# Side-chain substitutions in a nanobody directed at a Spirosoma response regulator receiver protein

Target sequence: MRQATNPLIYVVDDDPYHLELVNYIFRRYHAHCKLRCFNDGTDMLFHLTHQLDRQLPNLILLDWNMPVMAGNHVLELLRMDSQWQSIPVVVLSNSEVDKDRARSYHLGGRAFIAKAETLQELIDTIALILELWLA

Starting nanobody sequence: EVQLVESGGGLVQPGGSLRLSCTTSTSLDEIFRMGWYRQAPGKQRELVASIAHSGSPTYADSMKGRFTISRDNARNTVFLEMNNLTTEDTAVYYCNAQLLGDTFGTTDYWGQGTQVTVSS

Co-folded model of the target and the binder:
């Protein structure tokens, strides 16, 4: 069964190696998805504000622990726009702090998931995220 | 285990061009990053260019504009096109493949090297 569109996924993470890993996984296992990576939440928001992709992403994968613009600030800005607040956002975090999870959900995050520690775990996590929140 | 075979080296005059090839025993889809390194006599091995699984290239600063890395997935081959060569480009050029490990480190595999000599 073919989907009508190639889903557009935004990934925001300040670690360029992690972005390369995610890109590798999408290209190898989910080649039907169009992936756009940002090392900075500001760059992603610039893309959305100026409609540079001429469509909204179908899903945002957002790193919570970013030094310049933290994930909570990105979520706050996304919910200020009526079109952007409908985009599913899945948060990835090194944090195990319950208040960060609760805050993410309060700000509109769909899920708060611990960052994978192995390649196979990351592959499985991405597959699950796409199954649950990209439909 | 990945085996890498370089070819295309040789003797060329200053200002000349060469195209290096590296054929892999493993599908390029399984390789995290491919690269070209070089080592001149008495110097350390240095990066020349690399290409991510996405096809996105990276170049050492001194190589930009003169060298182009590319790949052909159907032939399991990575290329280095070198233009405007000078005697300072004389070195053994090595193909490199990086495969991801279980804990996100990489394992490097190296070819035997191909000699490039720029001399008038």
């Amino acid at each position: 069964m073919r989907q009508a569109t190639n889903p557009l996924i935004y990934v925001v993470d300040d670690d360029p190696y992690h972005l390369e890993l995610v890109n590798y996984i999408f290209r190898r296992y989910h080649a039907h998805c169009k992936l756009r990576c940002f090392n900075d939440g500001t760059d992603m928001l610039f893309h959305l504000t100026h409609q540079l992709d001429r469509q909204l992403p179908n899903l945002i994968l957002l790193d919570w622990n970013m030094p310049v613009m933290a994930g909570n600030h990105v979520l706050e800005l996304l919910r200020m726009d009526s079109q952007w607040q409908s985009i599913p956002v899945v948060v990835l975090s090194n944090s195990e702090v319950d208040k960060d999870r609760a805050r993410s959900y309060h700000l509109g995050g769909r899920a708060f998931i611990a960052k994978a520690e192995t390649l196979q775990e990351l592959i499985d996590t991405i597959a699950l995220i796409l199954e649950l929140w990209l439909a | 285990e990945v085996q890498l075979v370089e070819s295309g080296g040789g003797l060329v005059q200053p200002g000349g061009s060469l195209r290096l090839s590296c054929t892999t025993s493993t599908s390029l889809d399984e390789i995290f990053r491919m690269g070209w390194y070089r080592q001149a006599p008495g110097k350390q091995r240095e990066l020349v260019a690399s290409i991510a699984h996405s096809g996105s290239p990276t170049y050492a600063d001194s190589m930009k504009g003169r060298f182009t890395i590319s790949r052909d997935n159907a032939r399991n081959t990575v290329f280095l096109e070198m233009n405007n060569l000078t005697t300072e480009d004389t070195a053994v050029y090595y193909c490199n493949a990086q495969l991801l490990g279980d804990t996100f480190g990489t394992t490097d595999y190296w070819g035997q090297g191909t000699q490039v000599t720029v001399s008038s």

The site examined on this Spirosoma response regulator receiver protein comprised the helical residues Tyr17, Glu20, Leu21, Asn23, Tyr24, Arg27, Arg28, Leu119 and Leu122, together with the loop residues Ala116, Glu117 and Thr118. Both chains are numbered sequentially, not by an antibody scheme. All structures and binding outcomes were computed, and no affinity was measured.

Each mutant was built from, and compared with, the best design up to that point, called the working design. The starting nanobody could not be placed reliably on the target.

## Position 104 in CDR3

When Phe104Leu was introduced, the complex was predicted to be tighter. The binder now adopted a defined pose, in which Leu104 lay against the target's Leu21, Glu117, Thr118, Leu119 and Leu122 and made a backbone hydrogen bond to its Tyr17. A branched aliphatic side chain probably fitted this partly hydrophobic pocket better than a broad, rigid ring. The mutant became the working design.

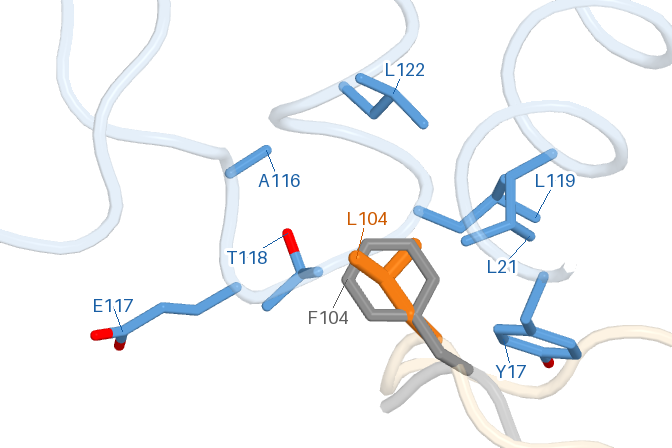
Phe104Leu near target Tyr17, Leu21, Leu119 and Leu122, with the old side chain in gray, the new one in orange and target residues in blue. The close-ups each come from a single predicted structure, whose polar contacts are dashed; the text goes by what most predictions agree on, which may be fewer bonds.

With the working design as the baseline, Leu104Asn sharply lowered predicted affinity. The pocket contacts gave way to an uncertain placement of the whole binder. Asparagine is close to leucine in size, which suggested that the difficulty lay in burying a polar amide among the target's leucines. Leu104 was retained.

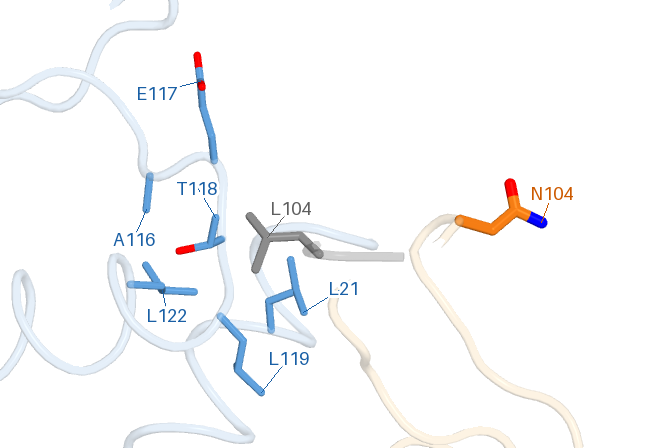
Leu104Asn laid onto the earlier design's pose, near target Leu21, Thr118, Leu119 and Leu122.

## CDR1 and CDR2 along the Glu20–Arg27 helix

Relative to the working design, Arg33Lys with His53Ile seemed to strongly disfavor complex formation in the model. The binder's Arg33 had formed a salt bridge with target Glu20, while its His53 had rested against Tyr24 and Arg27 and hydrogen-bonded to the latter. Lysine keeps the charge but has less reach, and isoleucine has no polar side-chain group. The pair gave no dependable pose and was discarded, although neither substitution could be blamed individually.

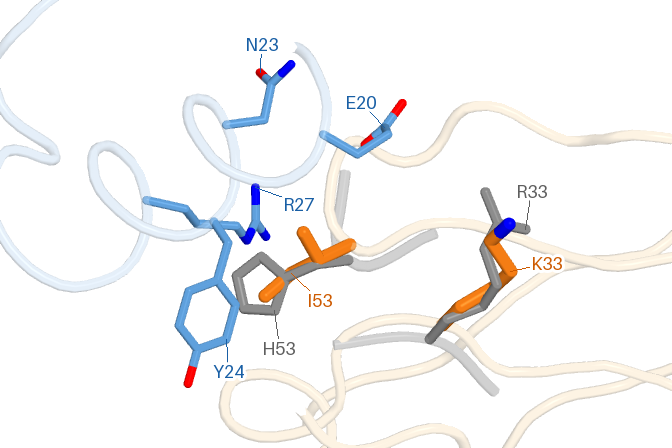
Arg33Lys and His53Ile near target Glu20, Asn23, Tyr24 and Arg27.

For Ser54Asp, the predicted outcome was a gain of affinity. Serine had only grazed the target's Asn23 and Arg27, whereas aspartate hydrogen-bonded to Asn23 and lay against Arg27. A short, negative hydrogen-bond acceptor plausibly suited these neighbors. Elsewhere, the binder's His53 lost its hydrogen bond to Arg27, and its framework Arg71 was no longer close to that like charge. Asp54 was carried forward.

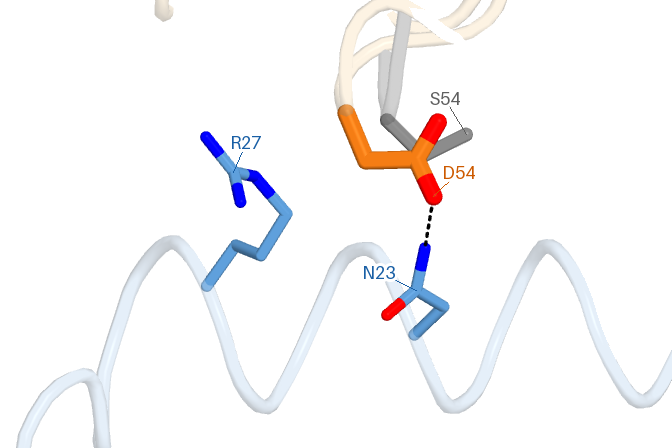
Ser54Asp near target Asn23 and Arg27.

## The CDR2 and CDR3 contact patches

The expected effect of Asp54Tyr with Leu104Lys on affinity was highly detrimental. No convincing pose replaced the contacts of Asp54 with target Asn23 and Arg27, or of Leu104 with its pocket. Either a bulky ring at the polar patch or a charge among the leucines might have been responsible. The mutant was rejected.

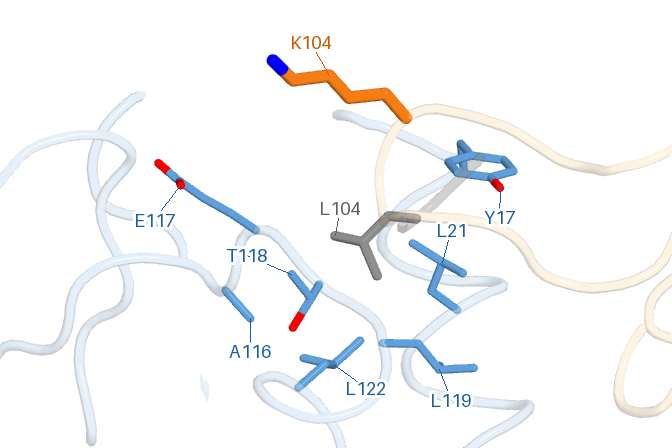
Leu104Lys laid onto the earlier design's pose, near target Tyr17, Leu21, Glu117, Leu119 and Leu122.

Comparing Thr106Asn with the working design, the predicted advantage lay heavily with the working design. The mutant had no settled position on the target, even though threonine had made only marginal contact with target Tyr17. The contacts did not explain so large a loss, and Thr106 was kept.

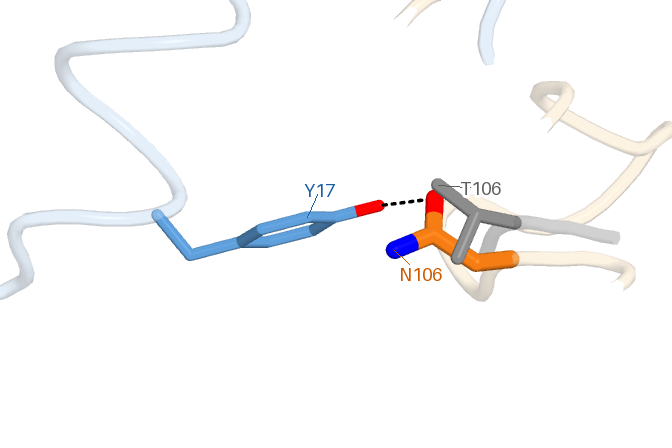
Thr106Asn near target Tyr17.

When Asp102Leu was introduced, the modelled complex was much weaker. The binder's Asp102 had shared a main-chain hydrogen bond with target Leu119, which leucine could in principle also make, yet no reliable pose emerged. A polar or acidic side chain may have helped to maintain the loop's shape or its exposure to water. Aspartate stayed.

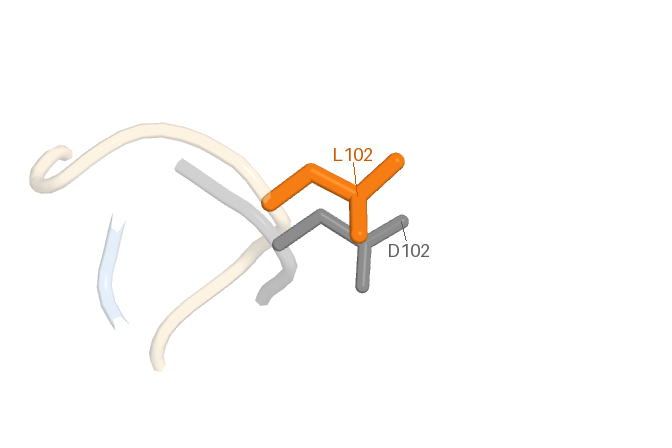
Asp102Leu, with no target residue close enough to be drawn.

Against the same baseline, Arg33Asn with Asp54Trp greatly lowered predicted affinity. Asparagine lacked the charge for the salt bridge with target Glu20, and tryptophan put a large ring where aspartate had met Asn23 and Arg27. The binder could no longer be positioned with confidence, but the contributions of the two substitutions could not be separated. Neither was adopted.

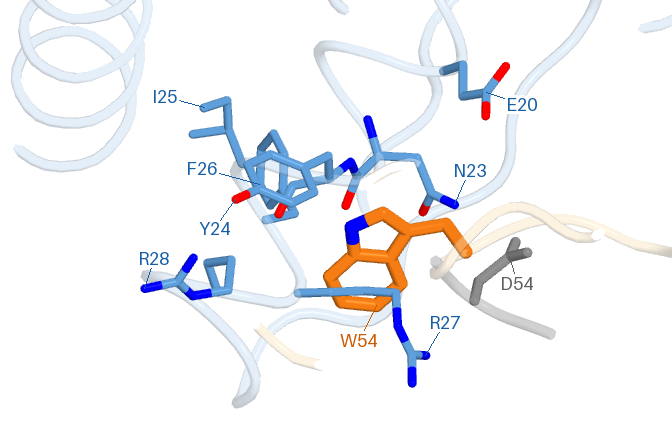
Asp54Trp laid onto the earlier design's pose, near target Glu20, Asn23, Tyr24 and Arg27.

Relative to the working design, His53Asn with Gly105Glu seemed to strongly favor complex formation in the model. Like histidine, the binder's Asn53 lay against target Tyr24, but it also hydrogen-bonded to Arg27 through both its backbone and its side chain. Glu105, like the glycine before it, only brushed target Tyr17. The new bonds offered a plausible explanation, although an effect of Glu105 on the loop could not be excluded. Both substitutions entered the working design.

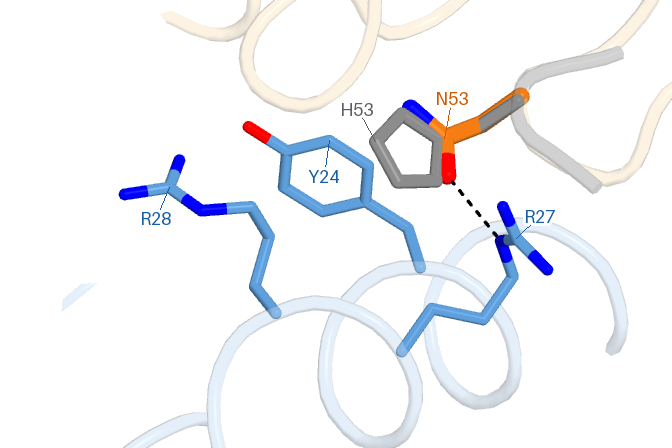
His53Asn near target Tyr24, Arg27 and Arg28.

## In and around CDR1 and CDR2

For Met34Ser, the prediction was essentially no change in affinity. Neither side chain made sustained contact with the target, consistent with a binder position outside the interface. Met34 was left in place.

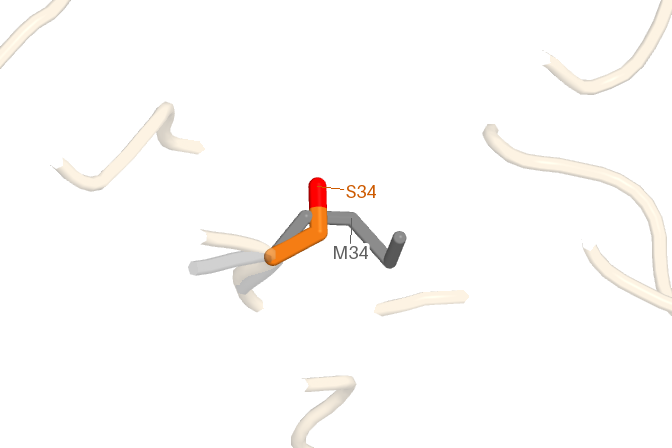
Met34Ser, with no target residue close enough to be drawn.

The expected effect of Phe32Val with Asn53Ile was severely detrimental to affinity, and the pose became uncertain. The binder's Phe32 had spanned target Tyr17, Glu20, Leu21 and Tyr24, a surface probably too broad for valine. Isoleucine, meanwhile, could not reproduce the side-chain hydrogen bond of Asn53 to target Arg27. Either loss might have sufficed, and the pair was set aside.

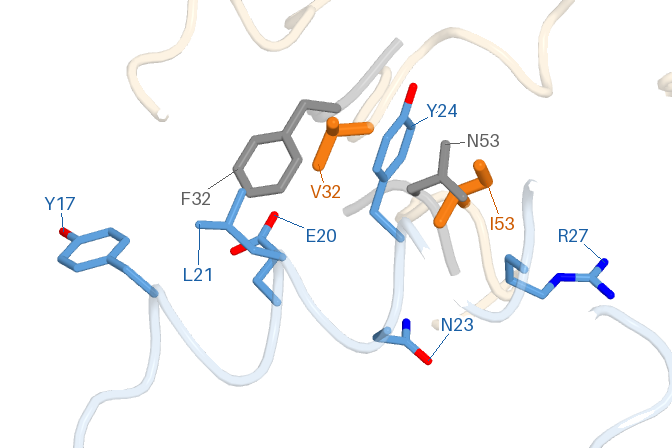
Phe32Val and Asn53Ile near target Tyr17, Glu20, Leu21, Tyr24 and Arg27.

Between Ala52His and the working design, the predicted advantage went to the working design, which was retained. Alanine had scarcely reached target Glu20, whereas histidine pressed against it and formed a hydrogen bond. However, the binder's Asn53 lost a hydrogen bond to Arg27, Asp54 lost its bond to Asn23, and Leu104 lost contact with Leu122. The larger side chain apparently gained its local contact by shifting the binder.

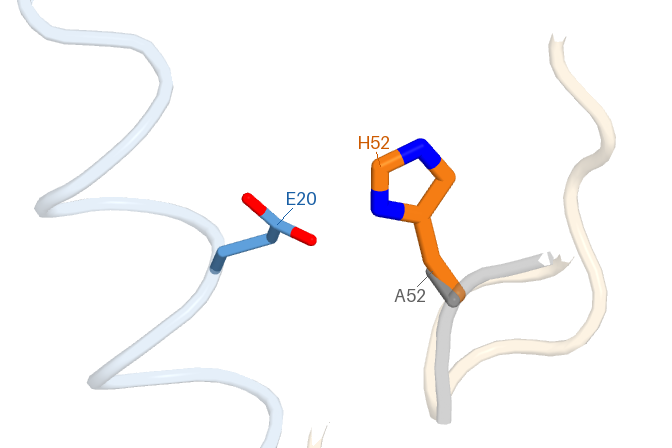
Ala52His near target Glu20.

## Contacts around target Leu119 and Asn23

When Asp102Glu was introduced, the predicted complex was about as tight as before. The main-chain hydrogen bond to target Leu119 persisted. Together with the leucine mutant, this suggested that polarity or charge mattered more here than exact length. Asp102 remained in the working design.

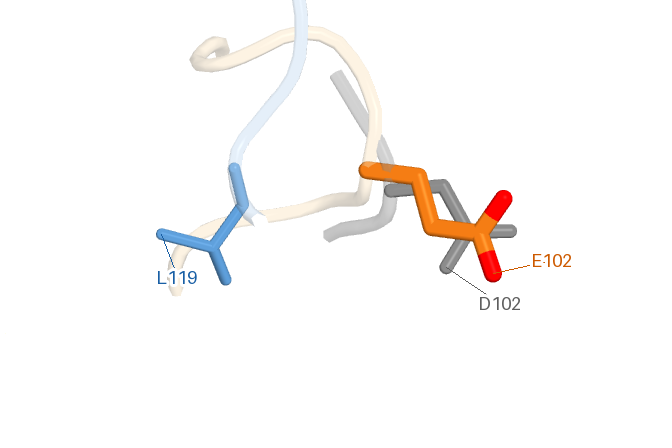
Asp102Glu near target Leu119.

With the working design as the baseline, Asp54Thr lowered predicted affinity. Threonine lay against target Glu20 and Asn23, without aspartate's hydrogen bond to Asn23 or its contact with Arg27. The binder's Asp29 gained a salt bridge with Arg27, Ala52 settled against Glu20, and Asn53 bonded to the Glu20 backbone. In exchange, Asn53 lost a hydrogen bond to Arg27 and Leu104 parted from Leu122. As with serine, a neutral hydroxyl seemed a poorer match than a carboxylate, so Asp54 was kept.

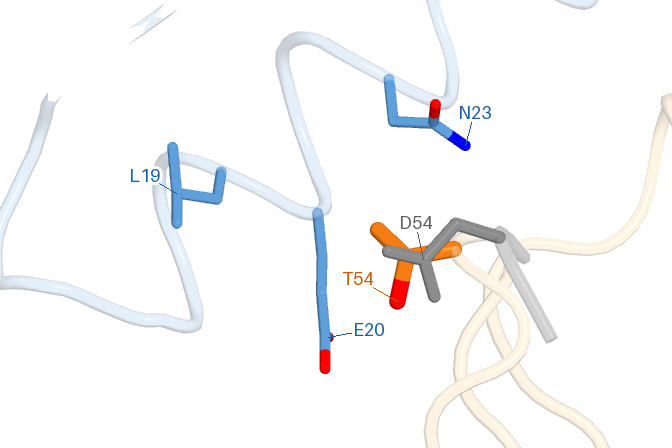
Asp54Thr near target Leu19, Glu20 and Asn23, with the old binder laid onto the new pose.

Relative to the working design, Leu100Ile seemed to leave modelled complex formation largely unaffected. Both isomers nestled against target Leu21, Tyr24 and Leu119. The binder's Thr106 gained closer contact with Tyr17 while Leu104 lost Leu122, changes that may have offset each other. Leu100 was retained.

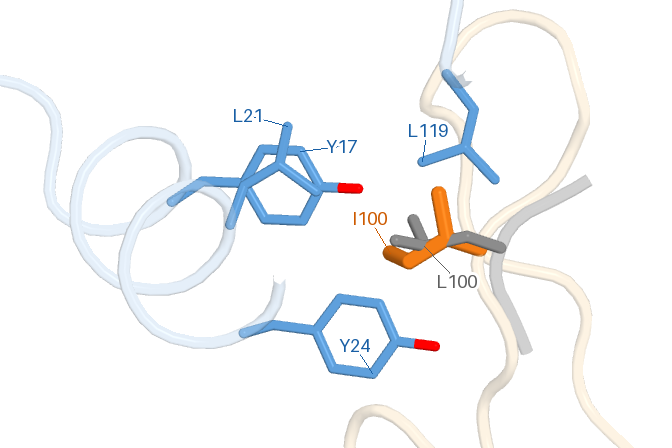
Leu100Ile near target Tyr17, Leu21, Tyr24 and Leu119.

## The interface as a whole

The best design carried His53Asn, Ser54Asp, Phe104Leu and Gly105Glu. It was predicted to bind far better than the starting nanobody, with moderate confidence in the modelled interface.

Final nanobody sequence: EVQLVESGGGLVQPGGSLRLSCTTSTSLDEIFRMGWYRQAPGKQRELVASIANDGSPTYADSMKGRFTISRDNARNTVFLEMNNLTTEDTAVYYCNAQLLGDTLETTDYWGQGTQVTVSS

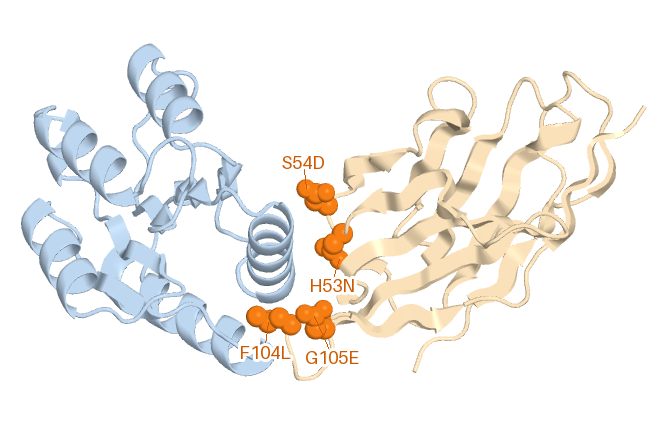
The final complex, with the target in pale blue, the binder in pale orange and side chains that differ from the start as orange spheres.

The predictions favored a binder that covered the target's hydrophobic surface around Leu21 and Leu119, using leucine at position 104 and leucine or isoleucine at 100. Along the neighboring polar stretch, they favored Asp54 facing Asn23 and Arg27, and Asn53 facing Tyr24 and Arg27, although Asn53 was tested only alongside Glu105. Phe32 on the target's tyrosines and Arg33 opposite Glu20 also carried the interface, but neither was varied alone. Backbone hydrogen bonds from Glu30 to target Tyr24 and from position 102 to target Leu119 completed it, with either acidic residue acceptable at 102. The binder's Arg71 again lay near the like-charged Arg27, a possible liability that went untested.

The predictions disfavored phenylalanine or asparagine at binder position 104, leucine at 102, asparagine at 106, histidine at 52, and serine or threonine at 54. Lysine at 104, large aromatics at 54, isoleucine at 53, valine at 32 and replacements of Arg33 appeared only in unfavorable pairs, so the case for avoiding each was less certain.